# Nanobody design review: a CHAP domain-containing protein

The target is a CHAP domain-containing protein from Pseudomonadota, possibly one domain of it: MVNVDEFADELRANAGKISQRQCATYVRKALAAGGANTDAHPAEAKNYGSLLARNGYSIVPIDEPERFIPKKGDIVVFQPAKGGNKAGHIQGYDGKNWVSDFVQTGFWPGPVYRRERPSYVVYRP

The starting nanobody, numbered sequentially along its chain: QVQLQESGGGLVQAGGSLRLSCAASGSISTFLAVGWYRQAPGKQREFVAISIYGEPAYAGSVKGRFTISRDNAKNTVYLQMNSLEPEDTAVYYCNVYSRSRQYWGQGTQVTVSA

In silico complex, binder last:
């Protein structure tokens, strides 16, 4: 079982000011800090669903991201946005913010994702 | 509303195989994920297998023995269970996910005798 406090602390402590195109690495390090088994992890963020599932995360269905009230330790995996990084995106909730390799201003990691609204799945430990 | 009905459970000797089916009342091609969970008496429901955007993941206890699949044309999710062990005895539930909803079946009993 993943320790959400240690996950959130590690995630926030490492986050930079802007995207470095390394969201999967940062979230994976936080998952490991929380006690997840990250062996044989996928290369790209968009494929992280399987790693989360085998670490005990459940899918959380949501209607609208703008109305969703996350809990510390929640993770979102995005499929690629048109015009964005082909690896997709992954982010965790630290109790106050969505965080990846940077502290985000909201659910969408940036303008491209906010405009294109690609498919995503929310996971909860 | 989507309704799910599991079938294919039953009594099998250890080492045997079963294939569970989960028939959906609507198209399953629109769901982001399909999965199987199980619950043994006196225990919490536990993850068995899931396919997310077509990528399978398995609980460690069943990896290499169980295979999840789906047939979108038949609106059916499958769990092929090989090399069954008494510890696999449980009620097995199928589950499908959309972004806004999830649906559960009513379950099918699998009993593995020594």
């Amino acid at each position: 079982m993943v320790n959400v406090d240690e996950f959130a602390d590690e995630l926030r402590a490492n986050a930079g000011k802007i995207s470095q195109r390394q969201c999967a690495t940062y979230v994976r390090k936080a998952l490991a800090a929380g006690g997840a088994n990250t062996d044989a992890h996928p290369a790209e963020a968009k494929n992280y669903g399987s790693l989360l599932a085998r670490n005990g995360y459940s899918i959380v269905p949501i209607d609208e991201p703008e109305r969703f009230i996350p809990k510390k330790g929640d993770i979102v995996v995005f499929q690629p946005a048109k015009g964005g990084n082909k690896a997709g995106h992954i982010q965790g909730y630290d109790g106050k913010n969505w965080v990846s390799d940077f502290v985000q201003t909201g659910f969408w990691p940036g303008p491209v994702y906010r405009r294109e609204r690609p498919s995503y799945v929310v996971y909860r430990p | 509303q989507v309704q799910l009905q599991e079938s294919g459970g039953g009594l099998v000797q250890a080492g045997g195989s079963l294939r569970l089916s989960c028939a959906a009342s609507g198209s399953i091609s629109t769901f982001l994920a399909v999965g199987w969970y199980r619950q043994a008496p006196g225990k919490q429901r536990e993850f068995v297998a899931i396919s997310i955007y077509g990528e399978p993941a398995y609980a460690g206890s069943v990896k290499g023995r169980f295979t999840i699949s789906r047939d979108n044309a038949k609106n059916t999710v499958y769990l092929q269970m090989n090399s069954l062990e008494p510890e696999d005895t449980a009620v097995y539930y199928c589950n499908v996910y959309s972004r806004s909803r999830q649906y559960w079946g009513q379950g099918t009993q699998v009993t593995v005798s020594a």

All structures here are predicted, and every effect on binding is a judgment computed from the modelled interface, not a measurement.

## Step 1: T30S + S98E

Binder T30, in CDR1, has no steady target contact, and S98, in CDR3, only brushes target P61. The pair ranks about the same as the start, which remains the working design. Neither new residue makes a lasting contact, which probably explains the indifference.

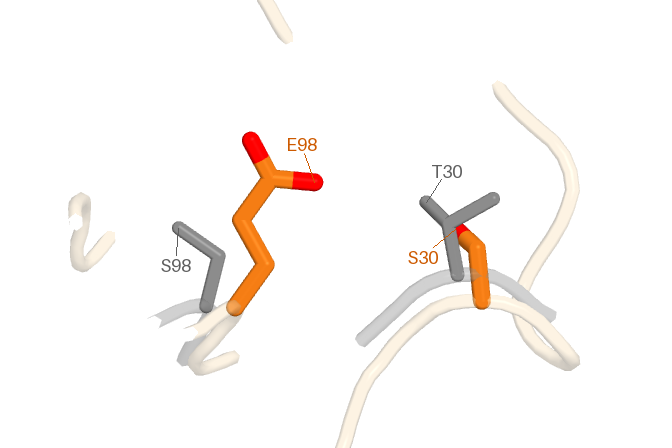
T30S + S98E, with old side chains gray and new ones orange; target residues, blue in these close-ups, are too distant to appear here. The close-ups each come from a single predicted structure, whose polar contacts are dashed; the text counts only contacts that most of the models share.

## Step 2: L32I + R99G

In CDR1, L32 grazes target S119, Y120 and V121. In CDR3, R99 lies against target Y120, hydrogen-bonds to it, and forms a backbone-to-backbone bond with target I62.

The variant ranks better and becomes the working design. I32 keeps the same light contacts, G99 merely skims target I62, and binder S100 eases off target D63. These losses do not explain the gain, and neither swap can be credited alone.

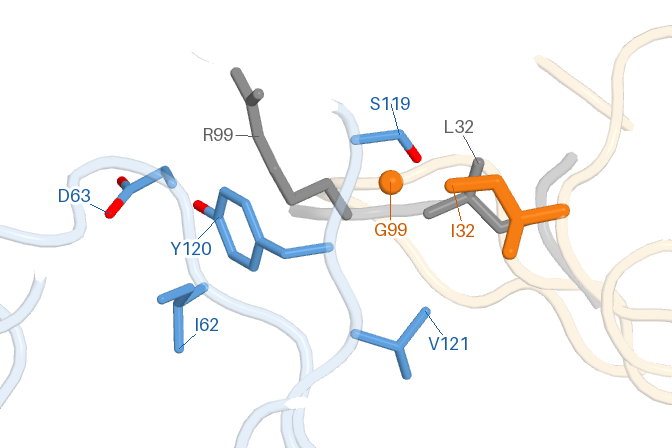
L32I + R99G beside target I62, D63, S119, Y120 and V121.

## Step 3: I50F + E55Y

Both swaps are in CDR2, where I50 lightly touches target A53 and I59, and E55 grazes target S50. The result ranks far worse and is dropped. The complex cannot be modelled with confidence, so there are no reliable new contacts to read. Two aromatic rings may crowd this face, though either could be responsible.

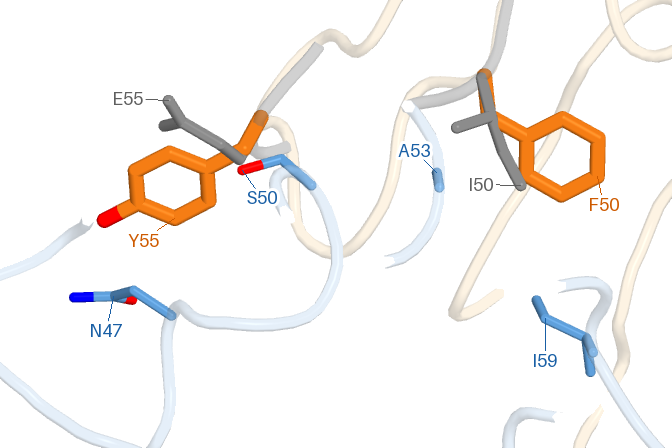
I50F + E55Y laid onto the earlier pose, near target N47, S50, A53 and I59.

## Step 4: S100K

S100, in CDR3, makes only glancing contact with target P61, I62 and D63. Lysine ranks better and is carried forward. It touches the same residues just as lightly and forms no salt bridge with target D63, so the contacts leave the improvement unexplained.

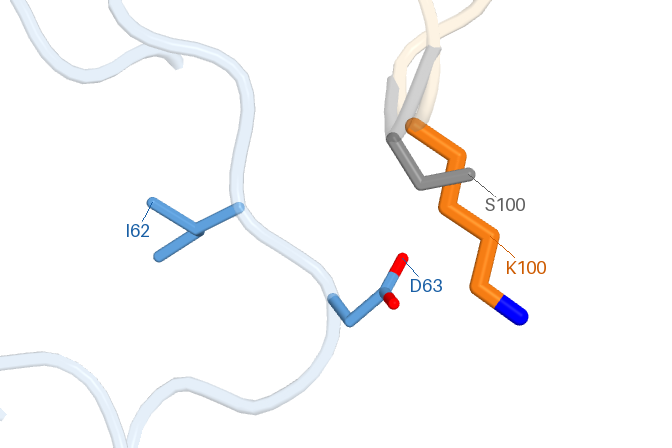
S100K near target I62 and D63.

## Step 5: E55I

Binder E55 sits at the fringe of target S50, a helix residue. With isoleucine the design ranks better, and the swap is kept. I55 nestles against target N47 and S50 and adds a backbone hydrogen bond to that serine. A branched hydrocarbon probably settles onto this uncharged patch more readily than a carboxylate, which is costly to pull out of water.

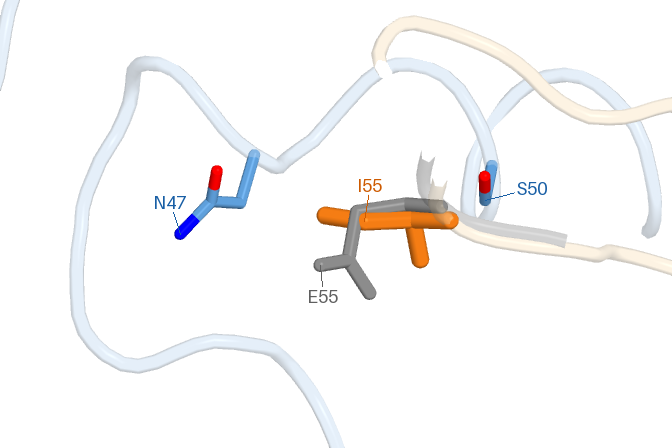
E55I with target N47 and S50.

## Step 6: I52S

I52, in CDR2, rests on target G49 in the helix and Y123 in a strand. Serine ranks far worse, so I52 stays.

S52 still meets target G49 and gains hydrogen bonds to target Y123 and, through backbone, S50. Binder F47 also reaches target R54, and binder I50 closes on target S50 and A53. These additions apparently cannot replace the isoleucine's nonpolar fit between a glycine and an aromatic ring.

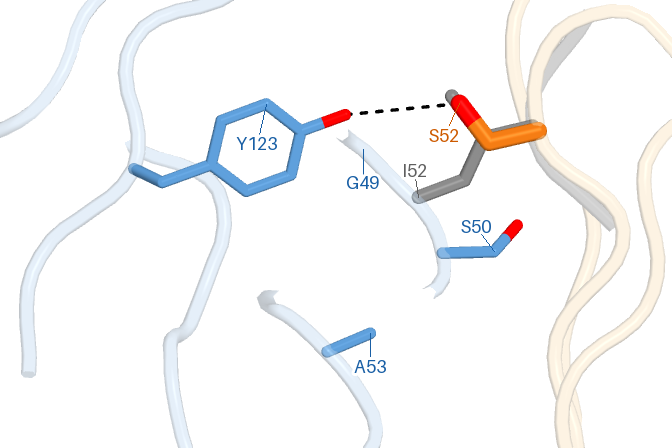
I52S among target G49, S50, A53 and Y123.

## Step 7: A57F

The methyl group of A57, in CDR2, sits against target S50. Phenylalanine ranks far worse and is set aside. The prediction yields no trustworthy binding arrangement, plausibly because a ring cannot fit where alanine meets the helix.

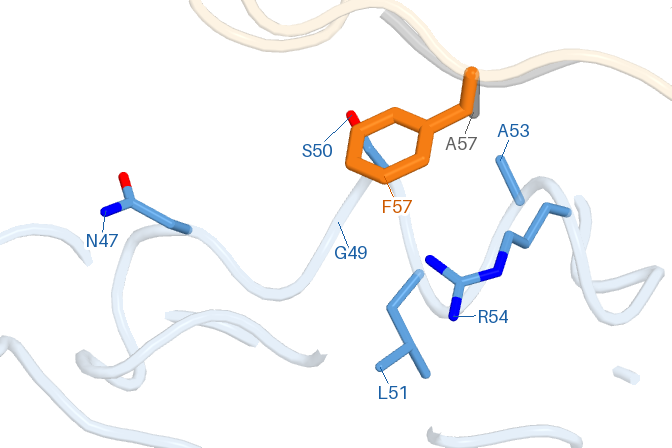
A57F laid onto the earlier pose, beside target N47, G49, S50, A53 and R54.

## Step 8: I32N

Binder I32 skims the target's S119, Y120 and V121. The asparagine variant ranks worse and is not kept. N32 hydrogen-bonds to target S119 and leans on V121, while binder K100 moves against target D63. Placing a small polar amide beside a valine may cost more in lost hydration than the new bond repays.

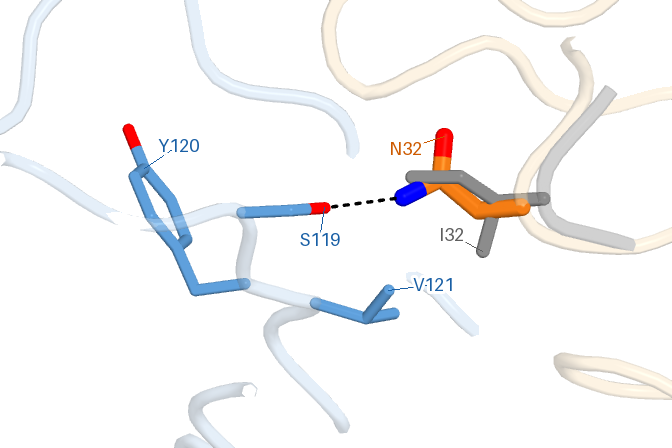
I32N next to target S119, Y120 and V121.

## Step 9: I32Y

The same isoleucine, loosely touching target S119 through V121, now becomes tyrosine. The ranking is essentially unchanged, and the working design retains I32. Y32 makes firmer contact with target S119 and V121. The site seems to accept a large, mostly nonpolar side chain without rewarding the extra contact.

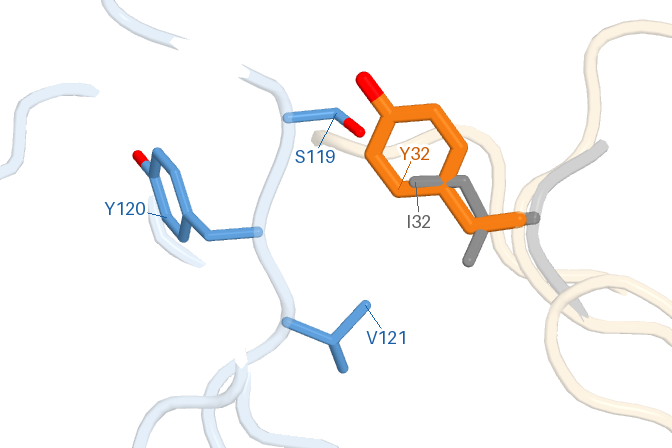
I32Y next to target S119, Y120 and V121.

## Step 10: K100T

Binder K100 brushes target P61, I62 and D63. Threonine ranks level with it, so lysine remains. T100 rests against target D63. Since a neutral residue does as well, positive charge is unlikely to be the whole reason for the gain in step 4.

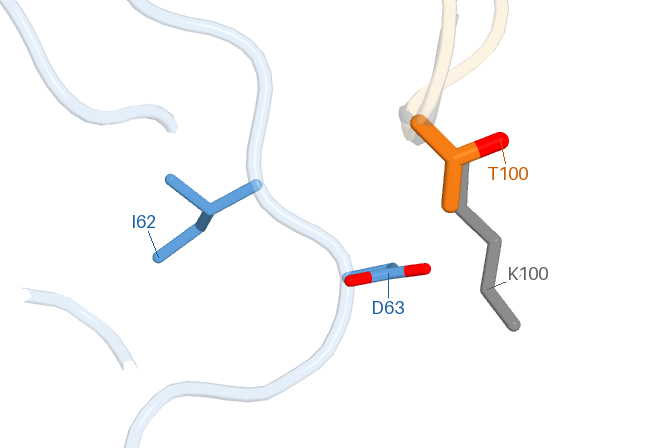
K100T near target I62 and D63.

## Step 11: I50N

Binder I50 has only faint contact with target A53 and I59. This swap ranks far worse and is discarded.

N50 just reaches target A53, and binder I55 loses both its packing and its backbone bond with target S50. Binder Y53 gains contact with target S119, and Q102 bonds to the backbone of target I59. The isoleucine may support the shape of CDR2 and suit its nonpolar surroundings, mattering more than its direct contacts suggest.

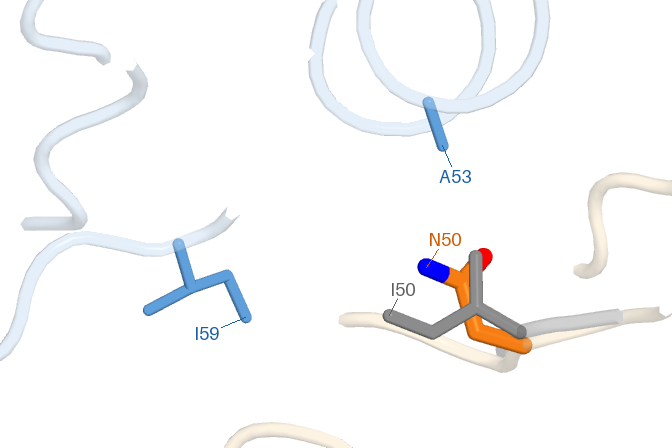
I50N facing target A53 and I59.

## Step 12: Y97F + G99V

In CDR3, Y97 covers target I59, P61 and V121, while G99 grazes target I62. Together the swaps rank worse, and neither is adopted. F97 covers the same three residues, V99 has no steady contact, and binder K100 settles against target D63. The loop may miss the tyrosine hydroxyl or the backbone freedom of glycine; this step cannot separate the two.

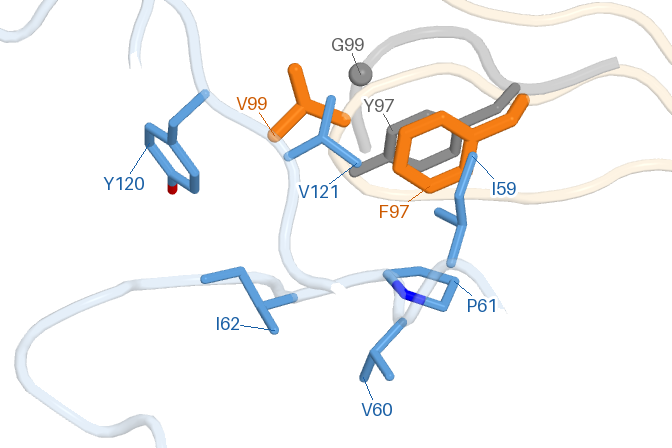
Y97F + G99V with target I59, P61, I62, Y120 and V121.

## Step 13: Y58L

Binder Y58, in CDR2, makes marginal contact with target R54. Leucine ranks neither better nor worse, and the working design stands. L58 is equally peripheral, suggesting that the interface makes little use of this side chain.

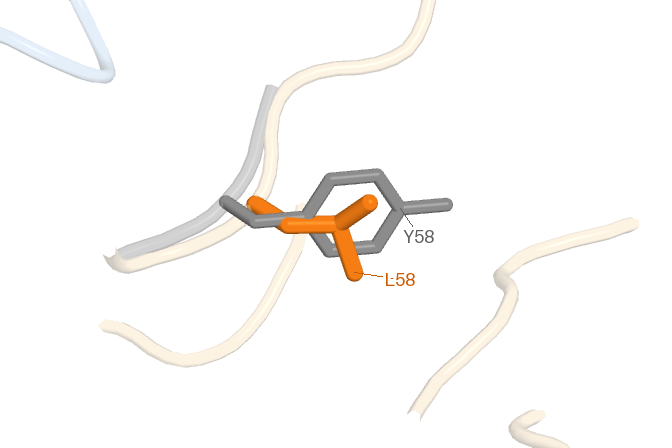
Y58L, with no target residue near enough to be drawn.

## Step 14: P56S + Q102W

P56, in CDR2, brushes target S50, and Q102, in CDR3, lies against target P61. The combination ranks far worse and is left behind.

The binder shifts on the target. S56 has no lasting contact, while W102 spreads over target I59, P61 and I62 and makes a backbone hydrogen bond with D63. In the binder framework, Y37 picks up target I59 and P61, and F47 trades target A53 for S58. Binder I52 leaves target G49 and Y123. The bulky indole may pull the binder out of position, though losing proline's rigidity could also contribute.

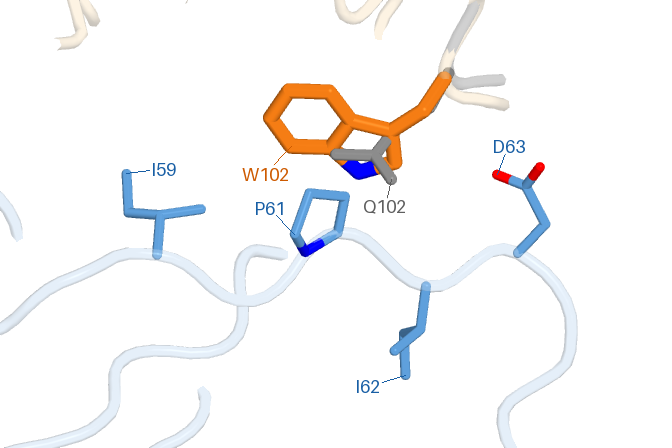
Q102W with the old binder laid onto the new pose, near target I59, P61, I62 and D63.

## Step 15: A57E + K100T

Binder A57 abuts target S50, and K100 lightly touches target P61 through D63. This design ranks far worse, so both original residues stay.

E57 contacts target S50 and forms a salt bridge with R54, and T100 remains peripheral. Binder Y53 gains packing against target S119, but I55 loses its packing and bond with target S50. Because K100T alone was neutral, A57E is the likely cause: the longer side chain may push the neighboring loop off the helix.

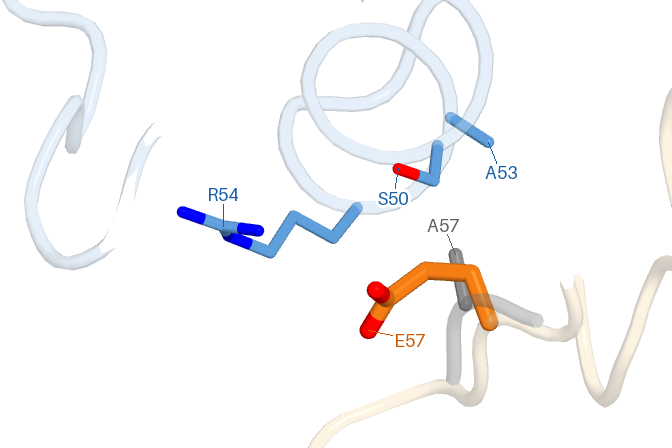
A57E beside target S50, A53 and R54.

## Step 16: I52M + P56I

Within CDR2, I52 bridges target G49 and Y123, and P56 skims target S50. The variant ranks far worse and is not carried forward.

M52 keeps both contacts and adds target I59, while I56 stays marginal. As in step 6, binder F47 reaches target R54 and binder I50 closes on the helix; here binder Q102 also loses target P61. The interface may need isoleucine's branched shape, proline's constraint on the loop, or both.

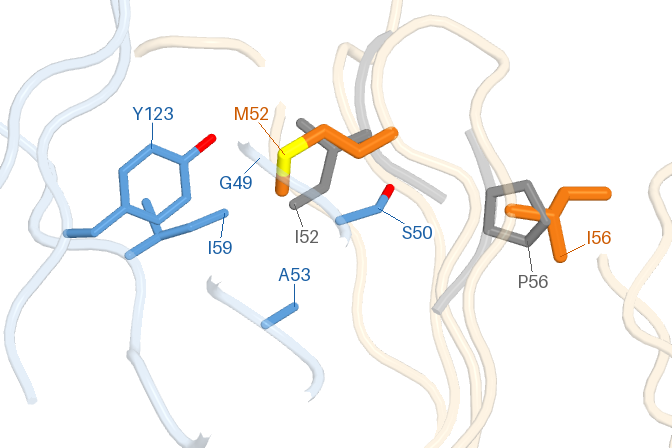
I52M + P56I among target G49, S50, A53, I59 and Y123.

## Step 17: A57Q

Binder A57, set against target S50, is swapped for an uncharged polar residue. Glutamine ranks far worse, leaving the working design as it is. No dependable docked structure emerges. With aromatic, acidic and neutral replacements all faring badly, size is the likeliest shared problem.

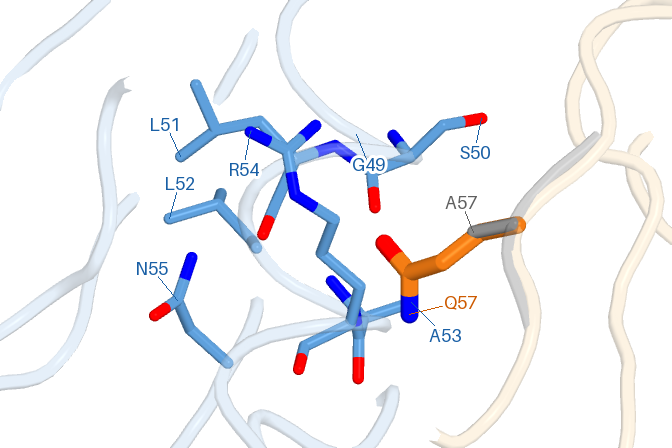
A57Q laid onto the earlier pose, beside target G49, S50, A53 and R54.

## The final design

The best design carries L32I + E55I + R99G + S100K. It ranks far better than the start, and its predicted interface is confident.

Final sequence: QVQLQESGGGLVQAGGSLRLSCAASGSISTFIAVGWYRQAPGKQREFVAISIYGIPAYAGSVKGRFTISRDNAKNTVYLQMNSLEPEDTAVYYCNVYSGKRQYWGQGTQVTVSA

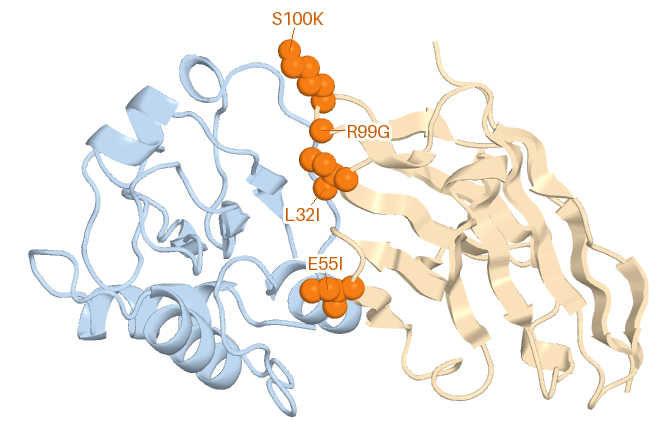
The final complex, with the target pale blue, the binder pale orange and side chains that differ from the start as orange spheres.

## What this target wants

The predictions favor a close, largely nonpolar fit of CDR2 against the target's helix. Binder I52 spans target G49 and Y123, I55 covers target N47 and S50, and A57 fits against target S50, with framework F47 on target A53. They favor isoleucine at binder positions 50, 52 and 55 and a very small side chain at 57. P56 is prudent to keep, although it was never changed alone.

Two binder tyrosines cover the adjoining surface: Y53 contacts target Q79 and V121 and hydrogen-bonds to S119, and Y97 lies over target I59, P61 and V121. Binder Q102 also rests on target P61. None of these three was tested in isolation. At the binder's edges, the models accept isoleucine or tyrosine at 32, lysine or threonine at 100, and tyrosine or leucine at 58. G99 belongs to the best design, but its own contribution is unresolved.

The predictions disfavor small polar replacements at binder positions 32, 50 and 52, added bulk at 57, and changes that lift I52 or I55 off the target. Here, a new hydrogen bond or salt bridge is not expected to strengthen binding if it comes at the expense of that fit.